The target is a phage protein, and the binder is an antibody Fv, a heavy and a light variable domain.

Target sequence: MGLLPARTAVLNYMSTVDEADTQQVMLALKSQYGREKQFTEPLFLEHLMSLECNGYLEQTGYDLDELGNLRIRYKITEDGQSAVEKYVVKEFRH

Starting binder, heavy then light: VH: EVQLQQSGAELARPGASVKLSCKASGYTFTKRHIQWVKQRPGQGLEWIGAISQRNGLARYIQNFKGKATLTADKSSSTAYMQLSSLASEDSAVYYCARLGPGSILITLAYWGQGTSVTVSS VL: DIVMTQSPASLSMAIGEKVTIRCITSTDVENAVNWYQQKPGEPPKLLISEASKLAPGVPSRFSSSGYGTDFVFTIENMLSEDVADYYCLQTFFLPLTFGGGTKLEIK

The two are predicted to dock like this:
């Protein structure tokens, strides 16, 4: 019944893809988290920035979307992958 | 053992620049970002920003953009902070710190001993 | 920026008494609060992370609890070696922000 904390779910998703931006992460988590009050683009950007600051993600590039908004891409680091294996795998699979 | 060894005290005139160093040992330097924190005499702690040693990208709190420049040298496992256009409010102890292991959330677990900067007015 | 309102600003306690320090955050930070001890001339030392997780080597007389916006730090049975400044830190949002500190002294 319980959902992972949103920031943890973001990191877990990032472990399954080569890279992603905020919109791709939100799209992937929408079915599980889309009804949550905190399912907003500003907060998901905060999740990604904080995970990057913690060394679990790294920024891989940026571009502009069709509307001219900045789009930043991230990928998981080795330390981020280890964190997923330690904290998510046990709760998620066992 | 994780250790962060900071450079010695600095005495500077207004308008000058200083470059502080933070030499890391006991871990793979590029795995964890170095954070920087300011503490003015008799006052609390203020986070300045962080640098990724993997790609050299730095993040700063707004108040320190243009004031602080964070860099890192992988070959010497040393992070640097340059403070420019020094003024009296820049007199403080500056700490480097590193993130702790095993948490999804940021933790400042390992700290250098601090470098005192005094700007004579 | 997230404001951390730490209280009290100073506290005098006798050896053996219970110390209580509080931090109130301006917005929900979940359990992303750390507590630090700082003695004169020394860097801050991490005591507690994630609101309640005791750092390695820290005595069990130190504890903390909280979630969201209201956090409490406790020292059971104060010792003379506990004289220091104490700070909370929220780590949910960038920039990281510290509480104003609590100076703990012996009565």
């Amino acid at each position: 019944m319980g959902l992972l904390p949103a920031r943890t779910a973001v990191l877990n998703y990032m472990s399954t893809v080569d890279e992603a931006d905020t919109q791709q992460v939100m799209l992937a988590l929408k079915s599980q988290y889309g009804r949550e009050k905190q399912f907003t683009e500003p907060l998901f950007l905060e999740h990604l920035m904080s995970l990057e600051c913690n060394g679990y993600l790294e920024q891989t590039g940026y571009d502009l979307d069709e509307l001219g908004n900045l789009r930043i891409r991230y990928k998981i680091t080795e330390d981020g992958q280890s964190a997923v294996e330690k904290y998510v795998v046990k709760e998620f699979r066992h | 053992e994780v250790q962060l060894q900071q450079s010695g005290a600095e005495l500077a005139r207004p308008g000058a620049s200083v470059k502080l160093s933070c030499k890391a040992s006991g871990y793979t330097f590029t795995k964890r970002h170095i954070q920087w924190v300011k503490q003015r005499p008799g006052q609390g702690l203020e986070w300045i920003g962080a640098i990724s040693q993997r790609n050299g990208l730095a993040r700063y709190i707004q108040n320190f953009k243009g004031k602080a420049t964070l860099t890192a040298d992988k070959s010497s496992s040393t992070a640097y902070m340059q403070l420019s256009s020094l003024a009296s409010e820049d007199s403080a102890v500056y700490y480097c710190a590193r993130l702790g292991p095993g948490s999804i959330l940021i933790t400042l677990a390992y700290w250098g001993q601090g470098t005192s900067v005094t700007v004579s007015s | 920026d997230i404001v951390m309102t730490q209280s009290p600003a100073s506290l005098s306690m006798a050896i053996g008494e219970k110390v209580t320090i509080r931090c109130i955050t301006s917005t929900d930070v979940e359990n992303a609060v750390n507590w630090y001890q700082q003695k004169p001339g020394e860097p801050p030392k991490l005591l507690i992370s994630e609101a309640s997780k005791l750092a390695p080597g820290v005595p069990s007389r130190f504890s903390s609890s909280g979630y969201g916006t209201d956090f409490v730090f406790t020292i059971e049975n104060m010792l003379s070696e506990d004289v220091a400044d104490y700070y909370c830190l929220q780590t949910f949002f960038l920039p990281l922000t510290f509480g104003g500190g609590t100076k703990l002294e012996i009565k």

Numbering runs sequentially along each chain as shown, so it does not follow the usual antibody schemes. All structures here are computer models, and every verdict on binding is read from those models and the confidence in their interfaces, not from an experiment.

The starting design lays its heavy chain across most of the site. The third heavy loop sits deepest: Ile104 rests against the target's Arg7, Ile106 lies against Ser50, Cys53 and Asn54, and the backbone of several neighbours hydrogen-bonds to Asn54. In the first heavy loop, the side chains of Arg32 and His33 hydrogen-bond to the target's backbone around Glu52 to Asn54. In the second, Arg54 forms a salt bridge with the target's Asp79, and Arg59 covers Met49. The light chain adds Phe92, Phe93 and Leu94, which meet the target's Arg7, Leu43, Glu46, Met49 and Cys53.

Each trial changes the running best, which is replaced only when a variant is predicted to be better.

## Trial 1: heavy Arg54His and heavy Leu105Phe

According to the prediction, the Arg54His and Leu105Phe variant binds the target better than the running best, so both substitutions are carried forward. Arg54 gives up its salt bridge with the target's Asp79 and its contact with Thr77, while His54 hydrogen-bonds to Glu58. Leu105 contributes only a backbone hydrogen bond to Asn54; Phe105 lays its ring against Arg7. Heavy Arg32 now forms the salt bridge with Asp79, and heavy Lys31 forms one with Glu78. A likely reason is that the acidic patch stays paired while Arg7 gains an aromatic neighbour, though the pair is not separated.

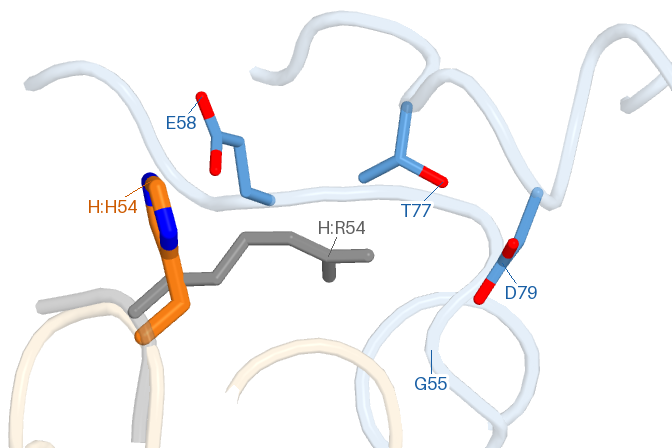
Heavy Arg54His, old side chain in gray and new one in orange, with the target's Gly55, Glu58, Thr77 and Asp79 in blue. Only one of the repeated predictions is pictured each time, with dashes for its possible hydrogen bonds; a bond that most other predictions lack is treated as absent in the text.

## Trial 2: heavy Arg32Gln and heavy Leu99Tyr

The Arg32Gln and Leu99Tyr pair appears detrimental to binding in the prediction, and the running best stays. Arg32, in the first heavy loop, holds the target's Asp79 through a salt bridge; Gln32 has only a marginal contact there. Tyr99 actually gains contacts over Leu99, with hydrogen bonds to Asp79 and to the backbone of Asn54. Elsewhere, the backbone bond from heavy Ser103 to Asn54 disappears, as does light Phe92's contact with Arg7. Gln is neutral, so the lost charge pairing may outweigh what Tyr99 adds.

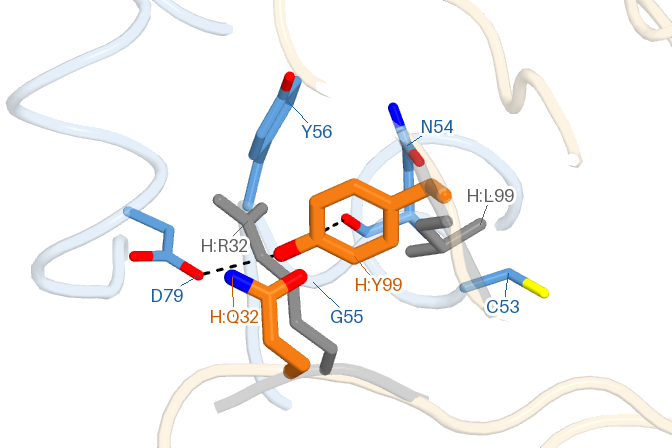
Heavy Arg32Gln and Leu99Tyr beside the target's Cys53, Asn54, Gly55, Tyr56 and Asp79.

## Trial 3: heavy Arg59Tyr and heavy Phe105Thr

Re: Arg59Tyr and Phe105Thr on this binder, the variant is predicted to bind the target far more loosely, and neither substitution is kept. Before the change, Arg59 covers the target's Met49 and forms a salt bridge with Glu52, while Phe105 sits on Arg7. Afterwards the model cannot place either new side chain reliably, so there are no new contacts to interpret. Tyr59 has no positive charge to offer Glu52 and Thr105 has no ring for Arg7, which may be why the arrangement fails; the two effects cannot be told apart.

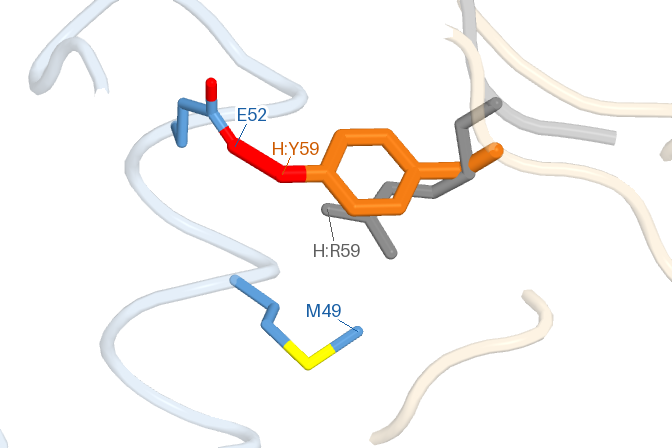
Heavy Arg59Tyr near the target's Met49 and Glu52.

## Trial 4: heavy Lys31Arg and heavy Ile104Thr

The Lys31Arg and Ile104Thr variant should bind the target much less tightly than the running best, by the model's reckoning, and it is dropped. Lys31 pairs with the target's Glu78. Ile104 is buried against Arg7, Leu11 and Leu51, with its backbone bonded to Asn54. Neither replacement settles into a position the model trusts. Arg31 keeps the positive charge, whereas Thr104 puts a smaller, more polar side chain among leucines. That mismatch is a possible cause, but the trial does not isolate it.

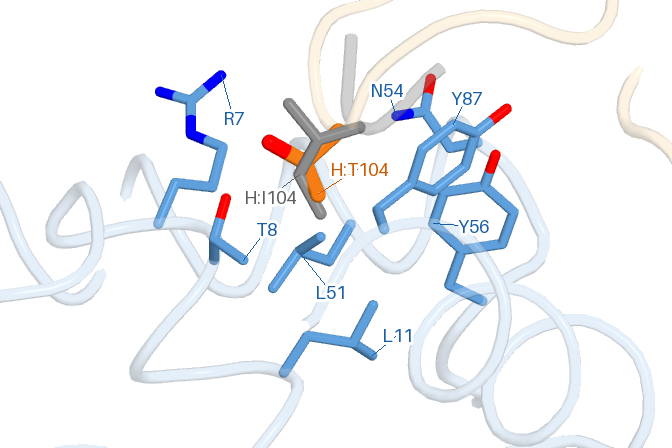
Heavy Ile104Thr among the target's Arg7, Thr8, Leu11, Leu51, Asn54, Tyr56 and Tyr87.

## Trial 5: heavy Leu99Ser and heavy Pro101Gly

Predicted affinity of the binder for the target following Leu99Ser and Pro101Gly, with the running best as reference, increases. Both substitutions are carried forward. Leu99 rests its greasy side chain on the target's Asn54; Ser99 hydrogen-bonds to that residue instead. Pro101 makes no lasting contact, and Gly101 only grazes Tyr56 and Tyr87. A small polar side chain plausibly suits polar Asn54 better than leucine does, but the share owed to Gly101 is unknown.

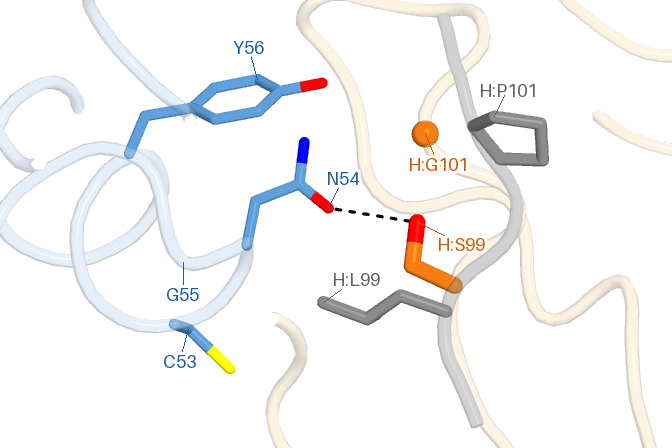
Heavy Leu99Ser and Pro101Gly beside the target's Cys53, Asn54, Gly55 and Tyr56.

## Trial 6: heavy Gln35Val and heavy Leu57His

According to the prediction, the Gln35Val and Leu57His variant binds the target no differently from the running best, which therefore stays. Residue 35 has a slight contact with the target's Cys53 whether it is Gln or Val. In the second heavy loop, Leu57 only skims Gln59, while His57 hydrogen-bonds to it. At the same time heavy Arg59 loses its contact with Met49. The new polar contact may simply offset that loss.

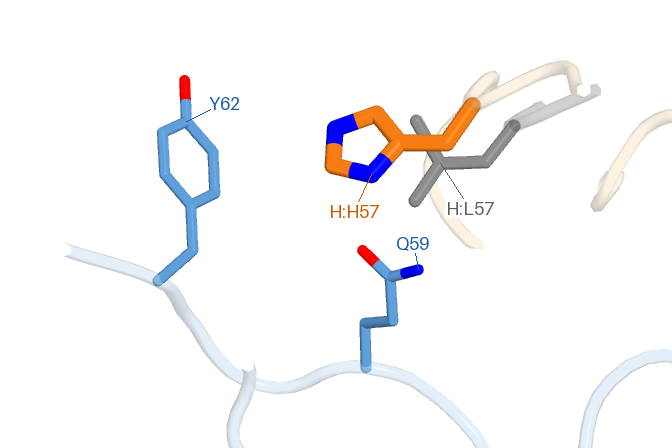
Heavy Leu57His with the target's Gln59 and Tyr62.

## Trial 7: heavy His33Phe and heavy Ser103His

The His33Phe and Ser103His pair appears detrimental to binding in the model, and the running best is unchanged. His33 lies against the target's Glu52 and Cys53, and its side chain hydrogen-bonds to the backbone of both. Phe33 keeps the packing but loses the hydrogen bonds, having no polar group to make them. Residue 103 bonds to Asn54 and Tyr56 through its own backbone, and His103 preserves this. The missing polar contacts at 33 are the likeliest explanation the contacts offer.

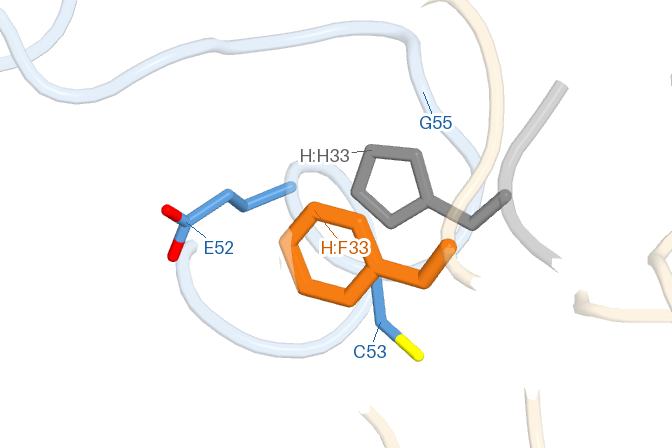
Heavy His33Phe against the target's Glu52, Cys53 and Gly55.

## Trial 8: heavy Arg59His and light Phe93Met

Re: heavy Arg59His with light Phe93Met on this binder, the prediction is that it binds the target more loosely. The variant is set aside. Arg59 spans the target's Met49 and Glu52, with a salt bridge to the latter; His59 keeps a hydrogen bond to Glu52 but leaves Met49. In the third light loop, Phe93 touches Leu43 and Glu46, and Met93 reaches only Glu46. Both sites lose some contact, perhaps because His59 is shorter than arginine and Met93 lacks a broad ring.

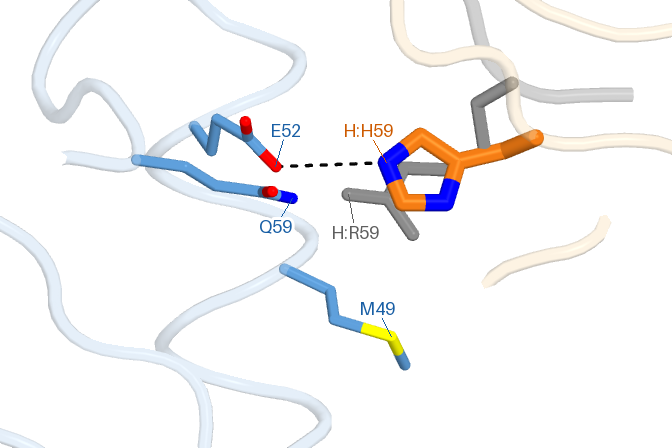
Heavy Arg59His near the target's Met49, Glu52 and Gln59.

## Trial 9: heavy Arg32Tyr and heavy Ser103Arg

The Arg32Tyr and Ser103Arg variant should bind the target far less tightly than the running best, according to the model, so the running best stands. Arg32 loses its salt bridge with the target's Asp79, and Tyr32 turns to Asn54 instead. Arg103 retains the backbone bonds to Asn54 and Tyr56 but brings its positive charge close to the target's Lys86. Heavy Arg59 also loses its salt bridge with Glu52. One charge pairing lost and one repulsion gained would fit the large drop, without showing which matters more.

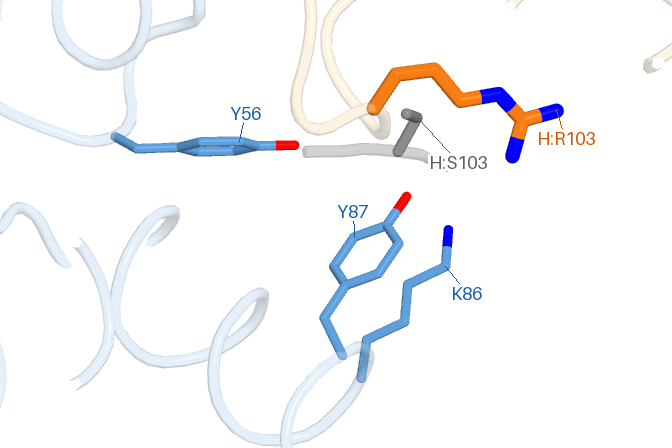
Heavy Ser103Arg near the target's Tyr56, Lys86 and Tyr87.

## Trial 10: heavy Thr30Lys and heavy Lys31His

Predicted affinity of the binder for the target following Thr30Lys and Lys31His, with the running best as reference, increases, and both substitutions are carried forward. Position 30 has no lasting contact with the target before or after. Lys31 pairs with Glu78 and Asp79, whereas His31 rests on Thr77. Heavy His33 gains a hydrogen bond to the side chain of Glu52. The contacts do not clearly explain the gain, since two salt bridges are given up for modest replacements.

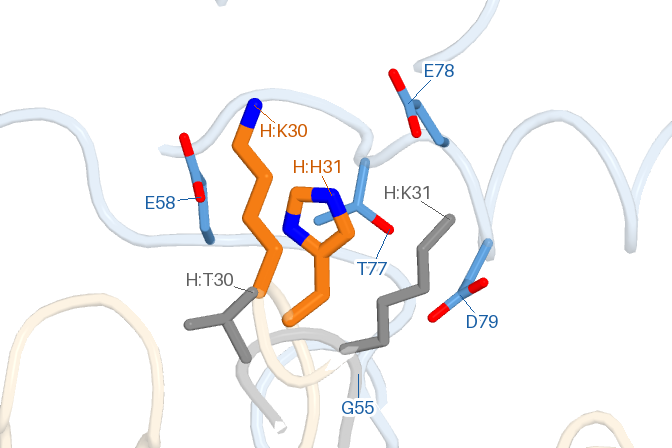
Heavy Thr30Lys and Lys31His, with the old binder laid onto the new pose, near the target's Gly55, Glu58, Thr77, Glu78 and Asp79.

## Trial 11: heavy Ile104Pro and light Leu94Gln

According to the prediction, the Ile104Pro and Leu94Gln variant binds the target far worse than the running best and is not kept. Ile104 nestles among the target's Arg7, Thr8, Leu11 and Leu51, with a backbone bond to Asn54. Pro104 touches Arg7 and Tyr87, and its backbone bonds to Ser50 instead. Light Gln94 adds a side-chain hydrogen bond to Glu46 but leaves Met49 and Cys53. Proline restricts the backbone, which may disturb this buried loop, though Gln94 could also contribute.

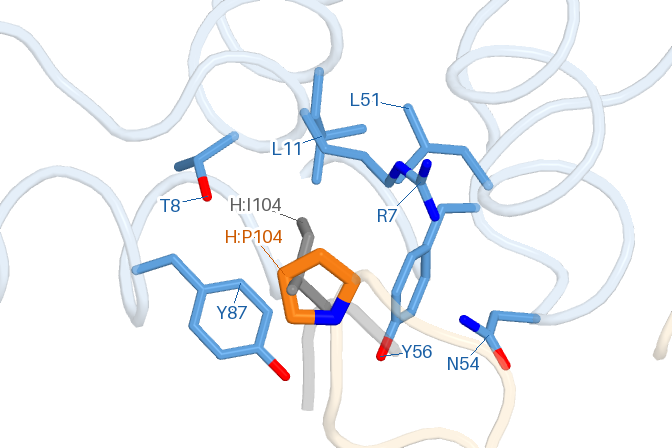
Heavy Ile104Pro among the target's Arg7, Thr8, Leu11, Leu51, Asn54, Tyr56 and Tyr87.

## Trial 12: heavy Gly101Leu and heavy Ile104Val

The Gly101Leu and Ile104Val pair appears inconsequential for predicted binding, and the running best remains. Leu101 loses the backbone hydrogen bond that Gly101 makes to the target's Tyr56, leaving light contact with Tyr56 and Tyr87. Val104 still meets Arg7 and Thr8 and keeps the backbone bond to Asn54, but no longer reaches Leu11 or Leu51. Valine is shorter than isoleucine yet just as greasy in character, which may be why the swap is tolerated.

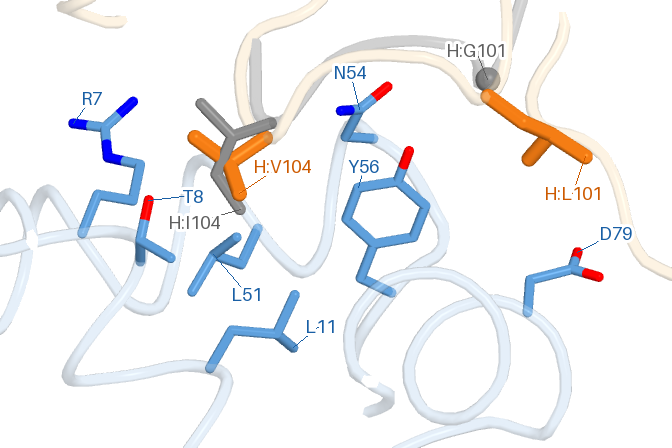
Heavy Gly101Leu and Ile104Val near the target's Arg7, Thr8, Leu11, Leu51, Asn54, Tyr56 and Asp79.

## Trial 13: heavy Phe105Lys and light Phe93Glu

Re: heavy Phe105Lys with light Phe93Glu on this binder, the model expects it to bind the target far more loosely, and the running best holds. Phe105 sits on the target's Arg7 and bonds to Asn54 through its backbone; Lys105 keeps only faint contact with either. Light Glu93 still lies against Glu46, now with two negative charges close together. Light Phe92 also loses its contact with Arg7. Each substitution places a charge near a like charge, a probable reason for the loss.

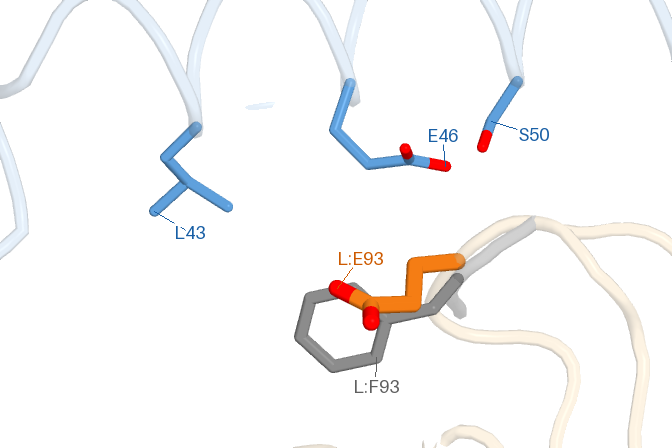
Light Phe93Glu near the target's Leu43, Glu46 and Ser50.

## Trial 14: heavy His33Trp and heavy Phe105Tyr

The His33Trp and Phe105Tyr variant should bind the target about as well as the running best, on the model's evidence, and nothing is carried forward. Trp33 loses the hydrogen bond to the side chain of Glu52 but keeps the one to its backbone, along with the packing on Glu52 and Cys53. Tyr105 reproduces Phe105's contacts with Arg7 and Asn54. Both replacements are aromatic, and Trp33 retains a polar group, which probably explains the small effect.

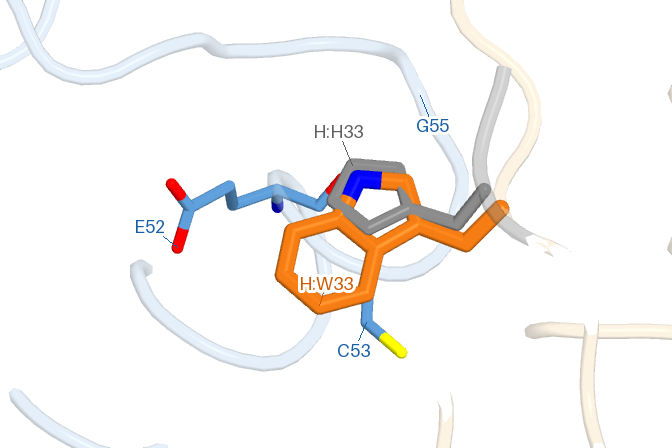
Heavy His33Trp against the target's Glu52, Cys53 and Gly55.

## Trial 15: light Phe92Trp and light Phe93Tyr

Predicted affinity of the binder for the target following light Phe92Trp and Phe93Tyr, with the running best as reference, is maintained, so the running best stays. Trp92 keeps Phe92's backbone bonds to Arg7 and Ser50 and its packing on Arg7 and Leu43, then spreads onto Glu46 and His47. Tyr93 rests on Glu46 just as Phe93 does. The aromatic character survives at both positions, and the extra area under Trp92 brings no visible benefit.

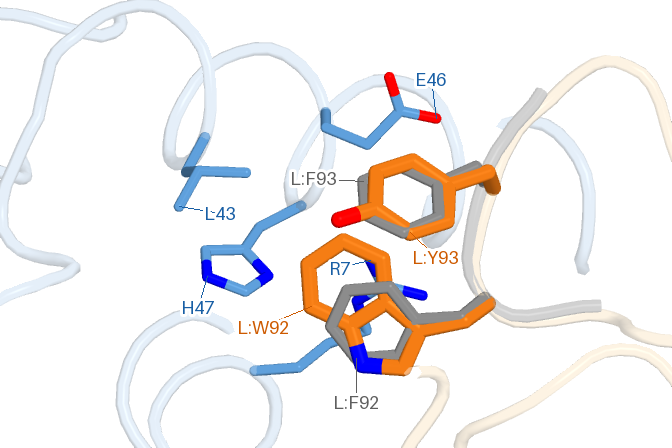
Light Phe92Trp and Phe93Tyr near the target's Arg7, Leu43, Glu46 and His47.

## Trial 16: heavy Arg32Lys and heavy Ile104His

According to the prediction, the Arg32Lys and Ile104His variant binds the target worse than the running best, and it is not adopted. Lys32 keeps the positive charge but hydrogen-bonds to Asn54 rather than pairing with Asp79. His104 holds on to Arg7 and the backbone bond to Asn54, while losing Thr8, Leu11 and Leu51. A polar ring is a poor match for the leucines, which may account for part of the loss.

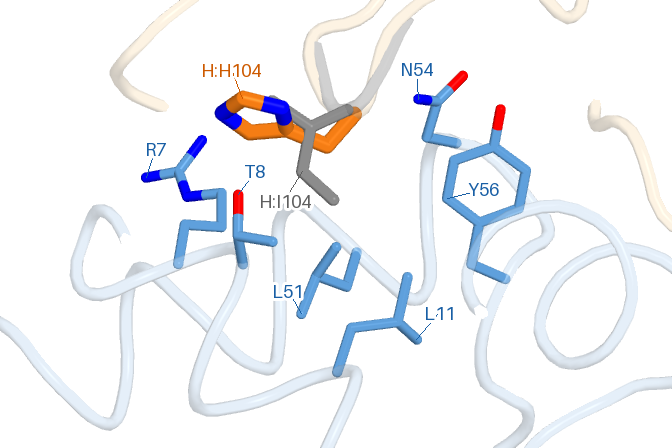
Heavy Ile104His among the target's Arg7, Thr8, Leu11, Leu51, Asn54 and Tyr56.

## The final design

The overall best is the variant from Trial 10, predicted to bind far better than the starting design. It carries six heavy-chain substitutions: Thr30Lys, Lys31His, Arg54His, Leu99Ser, Pro101Gly and Leu105Phe.

Final binder, heavy then light: VH: EVQLQQSGAELARPGASVKLSCKASGYTFKHRHIQWVKQRPGQGLEWIGAISQHNGLARYIQNFKGKATLTADKSSSTAYMQLSSLASEDSAVYYCARSGGGSIFITLAYWGQGTSVTVSS VL: DIVMTQSPASLSMAIGEKVTIRCITSTDVENAVNWYQQKPGEPPKLLISEASKLAPGVPSRFSSSGYGTDFVFTIENMLSEDVADYYCLQTFFLPLTFGGGTKLEIK

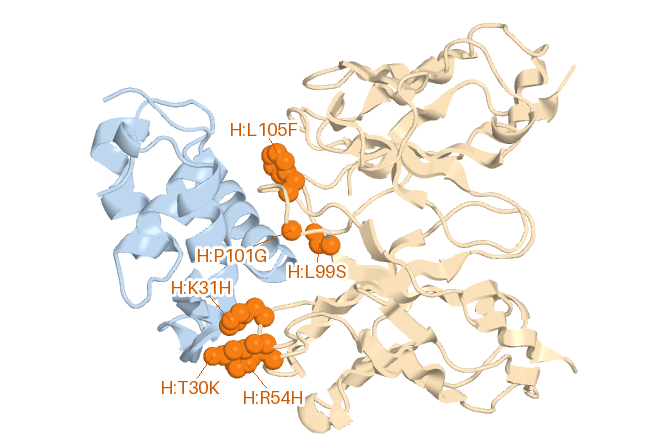
The whole final complex, with the target in pale blue, the binder in pale orange, and the side chains that differ from the start as orange spheres.

## What this target wants from a binder

The predictions favor a greasy, branched side chain at heavy 104, facing the target's Arg7, Thr8, Leu11 and Leu51. Ile and Val both serve, while Thr, His and Pro all appear in losing pairs. Beside it, heavy 105 favors an aromatic ring on Arg7, either Phe or Tyr; Thr and Lys come with large predicted losses.

The acidic residues call for well-placed positive charge. Arginine is favored at heavy 32 to meet Asp79 and at heavy 59 to meet Glu52, since every replacement tried at either position belongs to a weaker variant. Heavy 33 favors an aromatic side chain that can also hydrogen-bond near Glu52, as His and Trp do and Phe does not. Small, polar Ser at heavy 99 suits Asn54, and His at heavy 54 can reach Glu58. On the light chain, aromatic residues are favored at 92 and 93.

The predictions advise against positive charge near Arg7 or Lys86, negative charge near Glu46, and polar side chains or proline at heavy 104. Most of these lessons come from paired substitutions, so the blame within a pair remains uncertain, as does the reason Lys30 and His31 help together.